The binder covers a patch of a cupin type-2 domain-containing protein from Planctomycetota, made up of an exposed strand near the C-terminus and the neighbouring loops, where nonpolar side chains lie among charged ones.

Target: MIDLQQLTTDVAALPTETFDWGTLTWLCNSKLSPGAKQTVGLCHIHPGRGNPVHFHPNCEEVLHMLAGTGQHSFEGESIELRAGMTIRIPSGVKHNMTNACNEPIICLIAFNSGERETVFLT

Starting binder: GNELIFSPEDLSEEEMEEMVERIYQKMLKVYEENPEDGVVTLEDLKEQKEEMREYFQEKLEQQQ

Predicted structure:
């Protein structure tokens, strides 16, 4: 028998990690759902801020823009991401995103590991 | 949470080198499991390892 409630989360009931640059809310990972092979998060970046440069040694990331506009830096190169755009970030690639606009960035982030690892370089 | 954050606080030089090698091996494992990717090369991973070592060594020296 499948217990759908144990497989389900609601962002309204999940804790949000707050930083000076924005927030992260984990929607699914192996802590929230034991056995999960993916991590999914909701990320906000405040106007005028950016998250620190980092990389993930054990998994790749897919980032999908839901709102706002950001400059996504990728190994010394950058690209503007707008709502509706998606970028794949391979494992080991240094990256971050800055919000030079007056509106918050909201994006969905997904990883192919239930236990995403992060190395910070700043 | 379910994330692991690597930082070099209060490590000996030997422990820092072990951490750098462990992180490198994780990246290498992903590389070997995805040979068709082509975006990240083995040379990119070796360069990242060296940059990471230099960064962590610098942080250890600043804590001295």
């Amino acid at each position: 028998m499948i217990d759908l409630q144990q497989l389900t989360t609601d962002v309204a009931a999940l804790p949000t990690e707050t930083f000076d640059w924005g927030t992260l809310t984990w929607l699914c990972n192996s802590k929230l759902s034991p056995g999960a092979k993916q991590t999914v998060g909701l990320c906000h970046i405040h106007p005028g801020r950016g998250n620190p440069v980092h990389f993930h040694p054990n998994c790749e990331e897919v980032l999908h823009m839901l709102a706002g506009t950001g400059q996504h830096s990728f190994e010394g190169e950058s690209i503007e991401l707008r709502a509706g755009m998606t970028i794949r970030i391979p494992s080991g690639v240094k990256h971050n995103m800055t919000n030079a606009c007056n509106e918050p960035i909201i994006c969905l982030i997904a990883f192919n590991s239930g236990e995403r690892e992060t190395v910070f370089l700043t | 949470g379910n994330e692991l954050i690597f930082s070099p606080e209060d490590l000996s030089e030997e422990e820092m080198e072990e951490m750098v090698e462990r992180i490198y091996q994780k990246m290498l494992k992903v590389y070997e499991e995805n040979p068709e990717d082509g975006v990240v090369t083995l040379e990119d991973l070796k360069e990242q390892k060296e940059e990471m070592r230099e960064y962590f060594q610098e942080k250890l020296e600043q804590q001295q």

The binder pairs a short strand with target residues R116 to T118 and lays two helices across target F55, P57 and V119. All structures and outcomes here are computed, not measured. Each variant carries substitutions in the incumbent, the best binder so far, and is compared with it.

What does K26H do to the first helix, where the lysine touches target P57 and forms a salt bridge with E117?

Result: It underperforms in silico, and no reliable complex emerges. Histidine, shorter and mostly uncharged, probably cannot sustain the bridge.

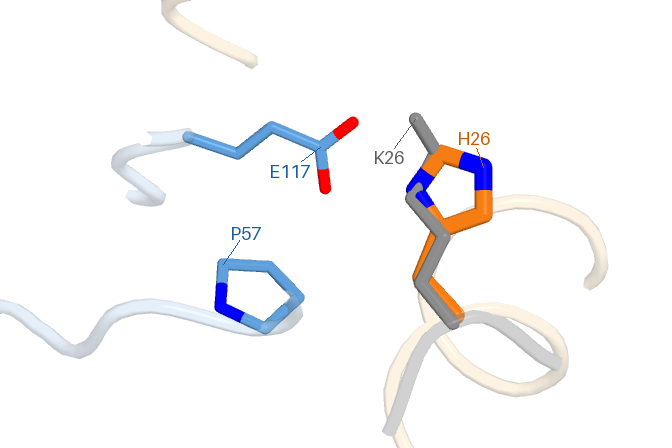
K26H beside target P57 and E117, with the old side chain gray, the new one orange and target residues blue. These views use one predicted model apiece and draw its polar contacts as dashes; some don't hold up in repeat predictions, and the text doesn't count them.

In the N-terminal loop, the asparagine contacts target N29, S30 and K31 and hydrogen-bonds to S30 and the G114 backbone. How does N2P fare?

Result: N2P is predicted to be strongly beneficial and becomes the incumbent. Proline gives up both hydrogen bonds but stays against target N29 and K31, while binder M52 gains target F55 and V119. The ring may stiffen the approach to the binder's strand.

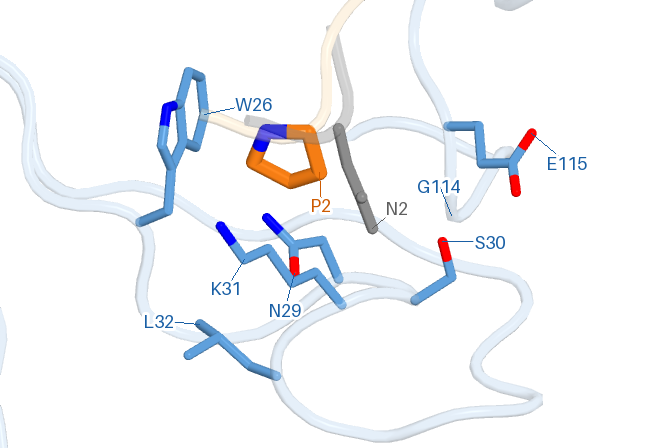
N2P with target W26, N29, S30 and K31.

What about E3D/K26Y, replacing a strand glutamate that bridges to target R116 and the lysine that bridges to target E117?

Result: The pair is predicted to be severely deleterious, leaving the binder without a dependable placement. Tyrosine has no positive charge and aspartate has less reach, so either could contribute.

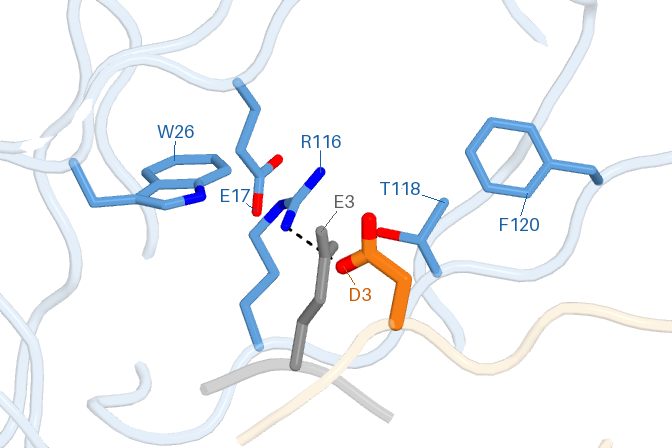
E3D with target E17, W26 and R116.

Binder F6 lies against target P57, E117 and V119, and E51, in the second helix, pairs with target K94. What follows from F6L/E51K?

Result: This variant underperforms badly in silico and finds no convincing pose. Leucine offers less surface, and the new lysine would presumably repel target K94.

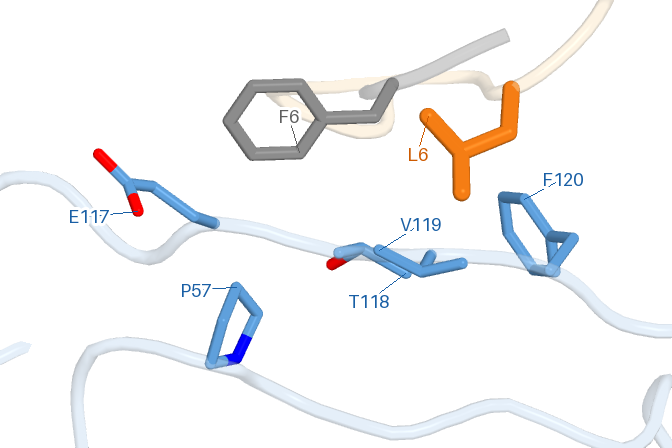
F6L, overlaid on the incumbent's pose, with target P57, E117 and V119.

Binder L4 touches target E117 and makes backbone hydrogen bonds with R116 and T118, while Q48 in the second helix rests on target F55. How does L4K/Q48R compare?

Result: It outperforms the incumbent by a wide margin in silico, and both substitutions are kept. K4 preserves the leucine's contacts. R48 adds a salt bridge to target E75, a hydrogen bond to the G92 backbone and contact with K94, despite their like charges. These suggest a role for arginine, though lysine may also help near the acidic target E117.

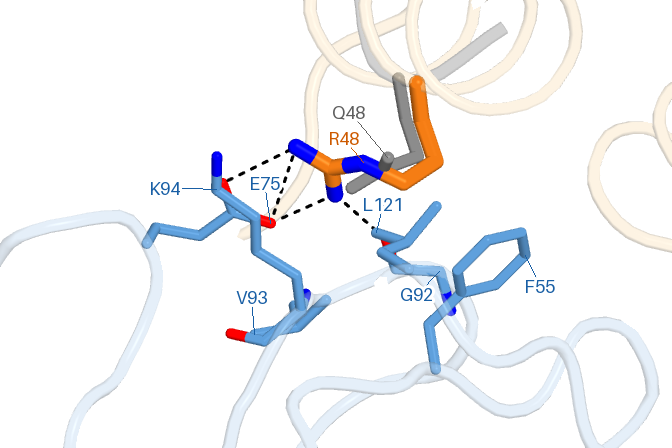
Q48R with target F55, E75, G92 and K94.

What happens when R48I exchanges that arginine, with its links to target F55, E75, G92 and K94, for a branched hydrocarbon?

Result: The change is predicted to be highly deleterious. Isoleucine still meets target F55 and K94 but loses the salt bridge and hydrogen bond, implying that nonpolar contact alone is insufficient here.

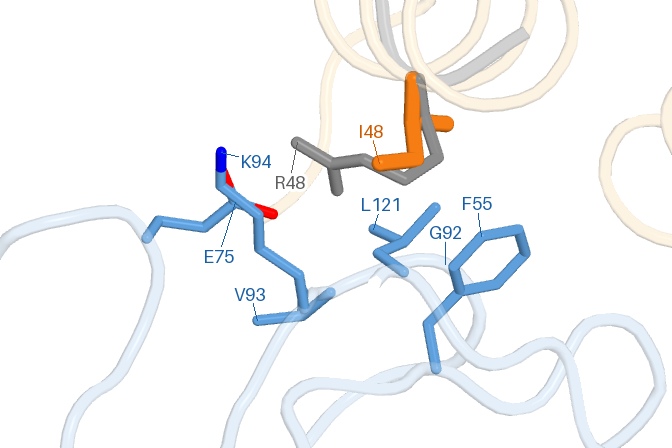
R48I with target F55, E75, G92 and K94.

Binder P2 now touches target W26 and N29, I23 in the first helix covers target F55, P57 and V119, and loop residue D37 pairs with target R88. Where does P2Q/I23T/D37E lead?

Result: In silico, it underperforms markedly. Q2 only grazes target K31, T23 loses V119, and E37 keeps its bridge but nears the like-charged target E60. Binder K4 also loses its backbone bond to target R116. The blame cannot be apportioned.

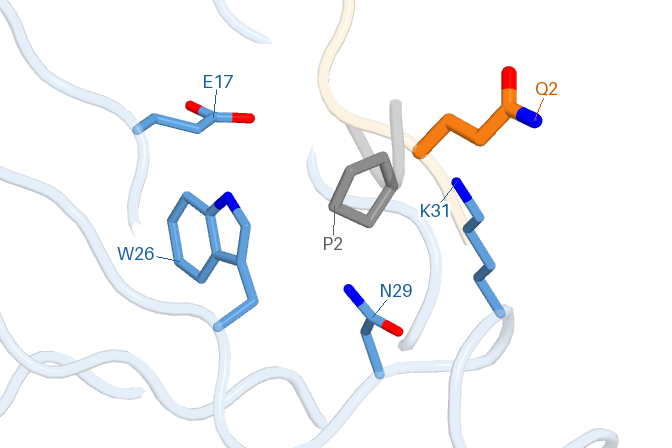
P2Q with target E17, W26, N29 and K31.

And K59R, at a second-helix lysine with no persistent target contact?

Result: It is predicted to be neutral, so lysine stays. Arginine makes no lasting contact either, which probably explains the indifference.

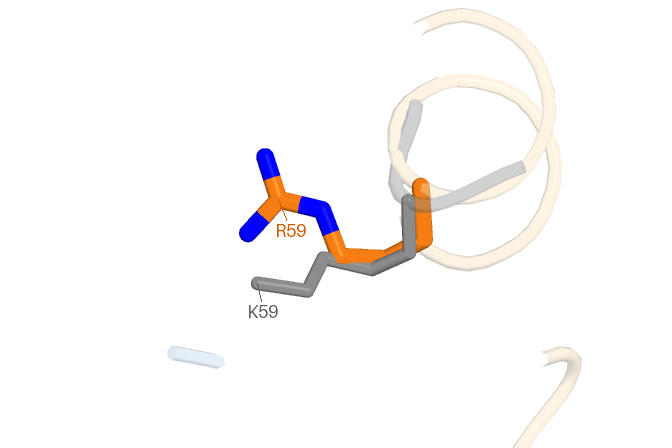
K59R, with no target residue near enough to draw.

Binder F6 and, in the second helix, F56 both touch target V119, and F6 also meets E117. What comes of F6Y/F56L?

Result: The combination is predicted to be strongly deleterious. Y6 keeps its contacts and adds a hydrogen bond to target E117, but binder L56 and M52 both lose target V119. Poorer coverage of that valine is a plausible cause, though neither substitution is isolated.

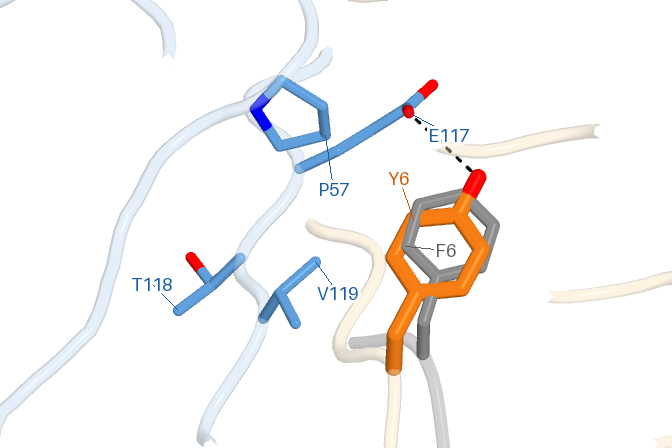
F6Y with target P57, E117, T118 and V119.

How does E3N/I5V/Y55V do? Binder E3 bridges to target R116, I5 rests on F120, and Y55 in the second helix spans target F120, L121 and T122, hydrogen-bonding to the T122 backbone.

Result: The variant outperforms the incumbent in silico, and all three substitutions carry forward. N3 hydrogen-bonds to target R116 and takes over W26 from binder P2. V5 retains target F120, and V55 touches only L121. Binder P2 and K59 gain hydrogen bonds to the backbones of target R116 and T122, respectively. The smaller side chains may together let the binder seat better.

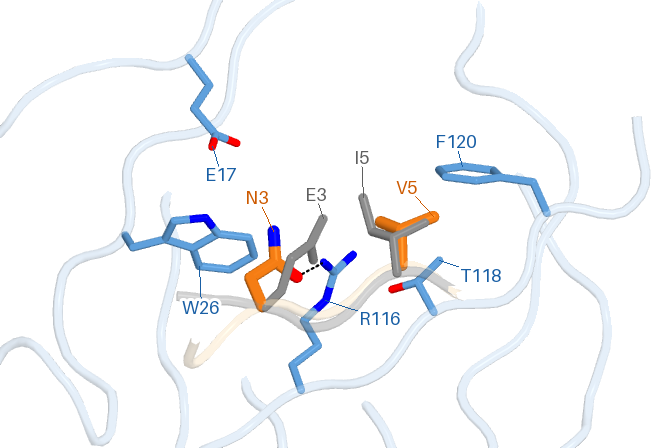
E3N and I5V with target E17, W26, R116 and F120.

What does F56Y bring, adding a hydroxyl to the ring that sits on target V119?

Result: It underperforms heavily in silico. Tyrosine merely brushes target V119 and F120, perhaps because its polar tip fits this nonpolar spot poorly.

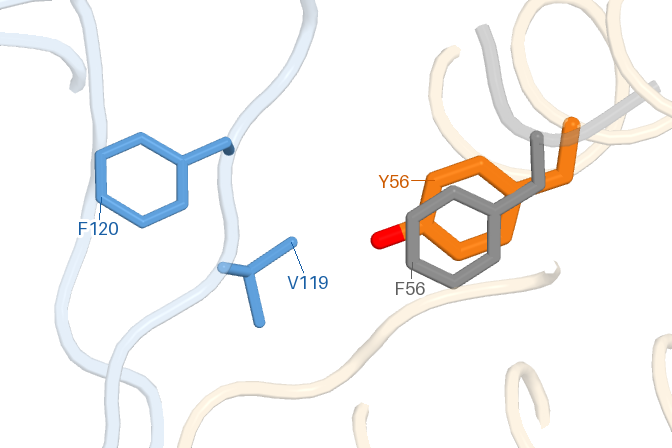
F56Y with target V119 and F120.

Binder P2 contacts target N29, K31 and R116, V30 in the first helix meets target N58 and S91, and E51 engages target K94 and L121. What is the effect of P2E/V30T/E51Y?

Result: The prediction is sharply deleterious, with no trustworthy complex. Losing proline's rigidity, a nonpolar contact or the salt bridge to target K94 could each matter.

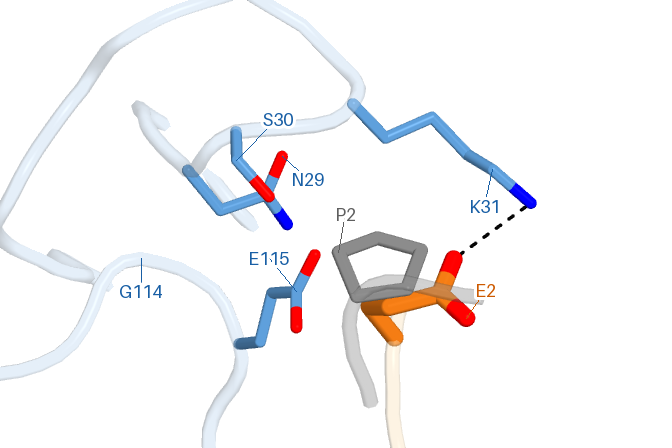
P2E with target N29, S30, K31 and E115.

How about K26R/D37N/R48Q, at three residues that form salt bridges with target E117, R88 and E75, respectively?

Result: The trio underperforms in silico. R26 keeps its bridge, but N37 has no stable contact and Q48 retains only target F55. The two lost charge pairs are the likeliest explanation.

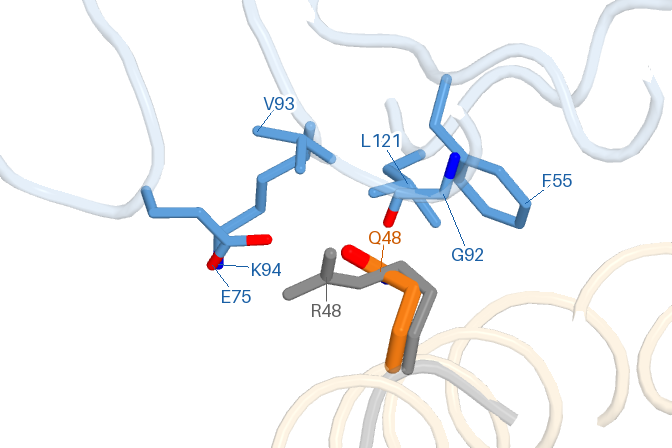
R48Q with target F55, E75, G92 and K94.

What of K26Q/R48F/E51R, which replaces the binder's charged partners for target E117, E75 and K94?

Result: It is predicted to be severely deleterious, and the binder's position becomes uncertain. Two charges vanish and one is reversed, probably undoing all three bridges.

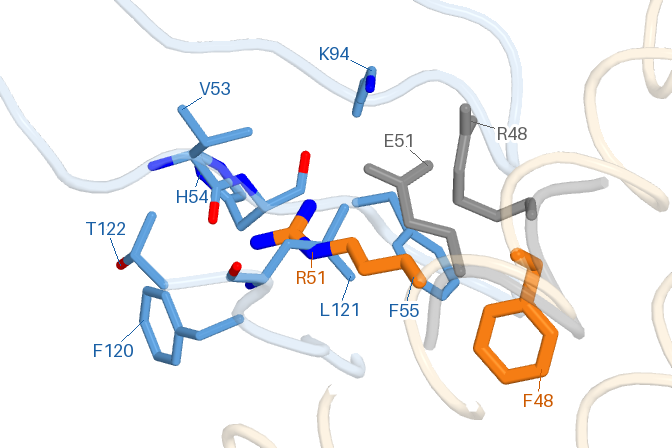
R48F and E51R, overlaid on the incumbent's pose, with target F55, K94 and L121.

Binder P2 touches target N29 and K31 and bonds to the R116 backbone, K26 pairs with target E117, and V55 meets target L121. How does P2Y/K26R/V55L perform?

Result: These substitutions are predicted to be deleterious. R26 and L55 preserve their contacts, whereas Y2 keeps only target K31 and binder N3 leaves target W26, gaining a hydrogen bond to T118. The shifts suggest a disturbed N-terminus, without proving tyrosine responsible.

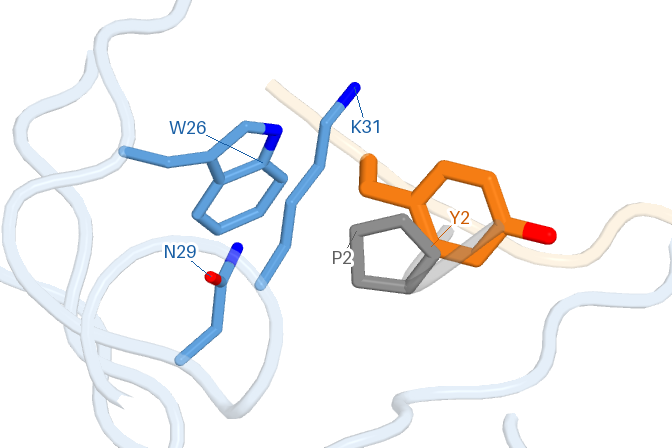
P2Y, with the incumbent overlaid on the variant's pose, beside target W26, N29 and K31.

Binder F6 sits on target E117 and V119 and bonds to the T118 backbone, while E51 contacts target K94 and L121. What does F6R/E51D do?

Result: It underperforms greatly in silico. D51 keeps the bridge but loses target L121, R6 holds no consistent contact, and binder P2 loses its contacts too. Arginine may be a poor replacement for the ring, loosening the N-terminal segment.

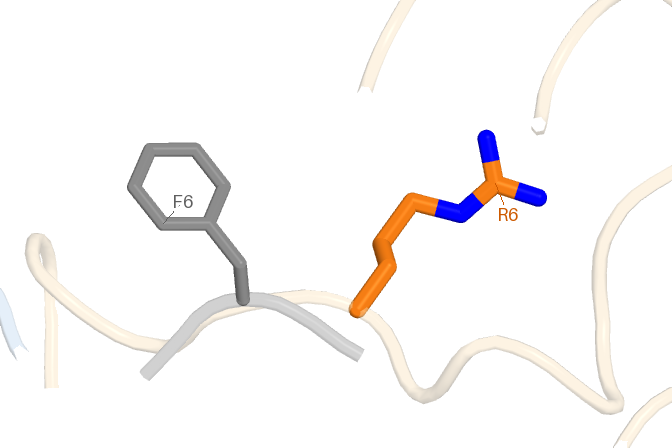
F6R, with the incumbent overlaid on the variant's pose and no target residue near enough to draw.

The best design overall carries N2P/E3N/L4K/I5V/Q48R/Y55V. It far outperforms the starting binder in silico, with a confidently predicted interface.

Final binder: GPNKVFSPEDLSEEEMEEMVERIYQKMLKVYEENPEDGVVTLEDLKERKEEMREVFQEKLEQQQ

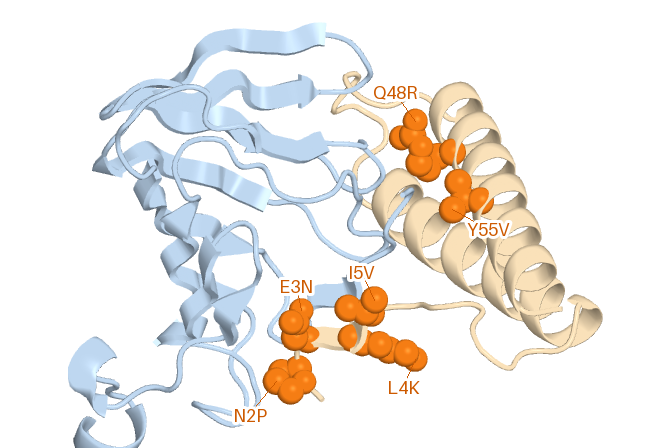
The final complex, target pale blue and binder pale orange, with side chains that differ from the start as orange spheres.

What does this target want? The predictions favor a short binder strand paired with target R116 to T118, preceded by proline at binder position 2. They favor nonpolar cover for target F55, P57 and V119, supplied by binder F6, I23, M27, M52 and F56, while valines suffice at binder positions 5 and 55.

Around that core, they favor complementary charges: binder K26 for target E117, R48 for E75, D37 for R88 and E51 for K94. Single substitutions support binder P2, K26, R48 and F56 most directly; the other preferences rest on combined changes or modelled contacts. The predictions argue against neutralizing or reversing those four charges, replacing the proline, and shrinking or adding polarity to the rings beside target V119.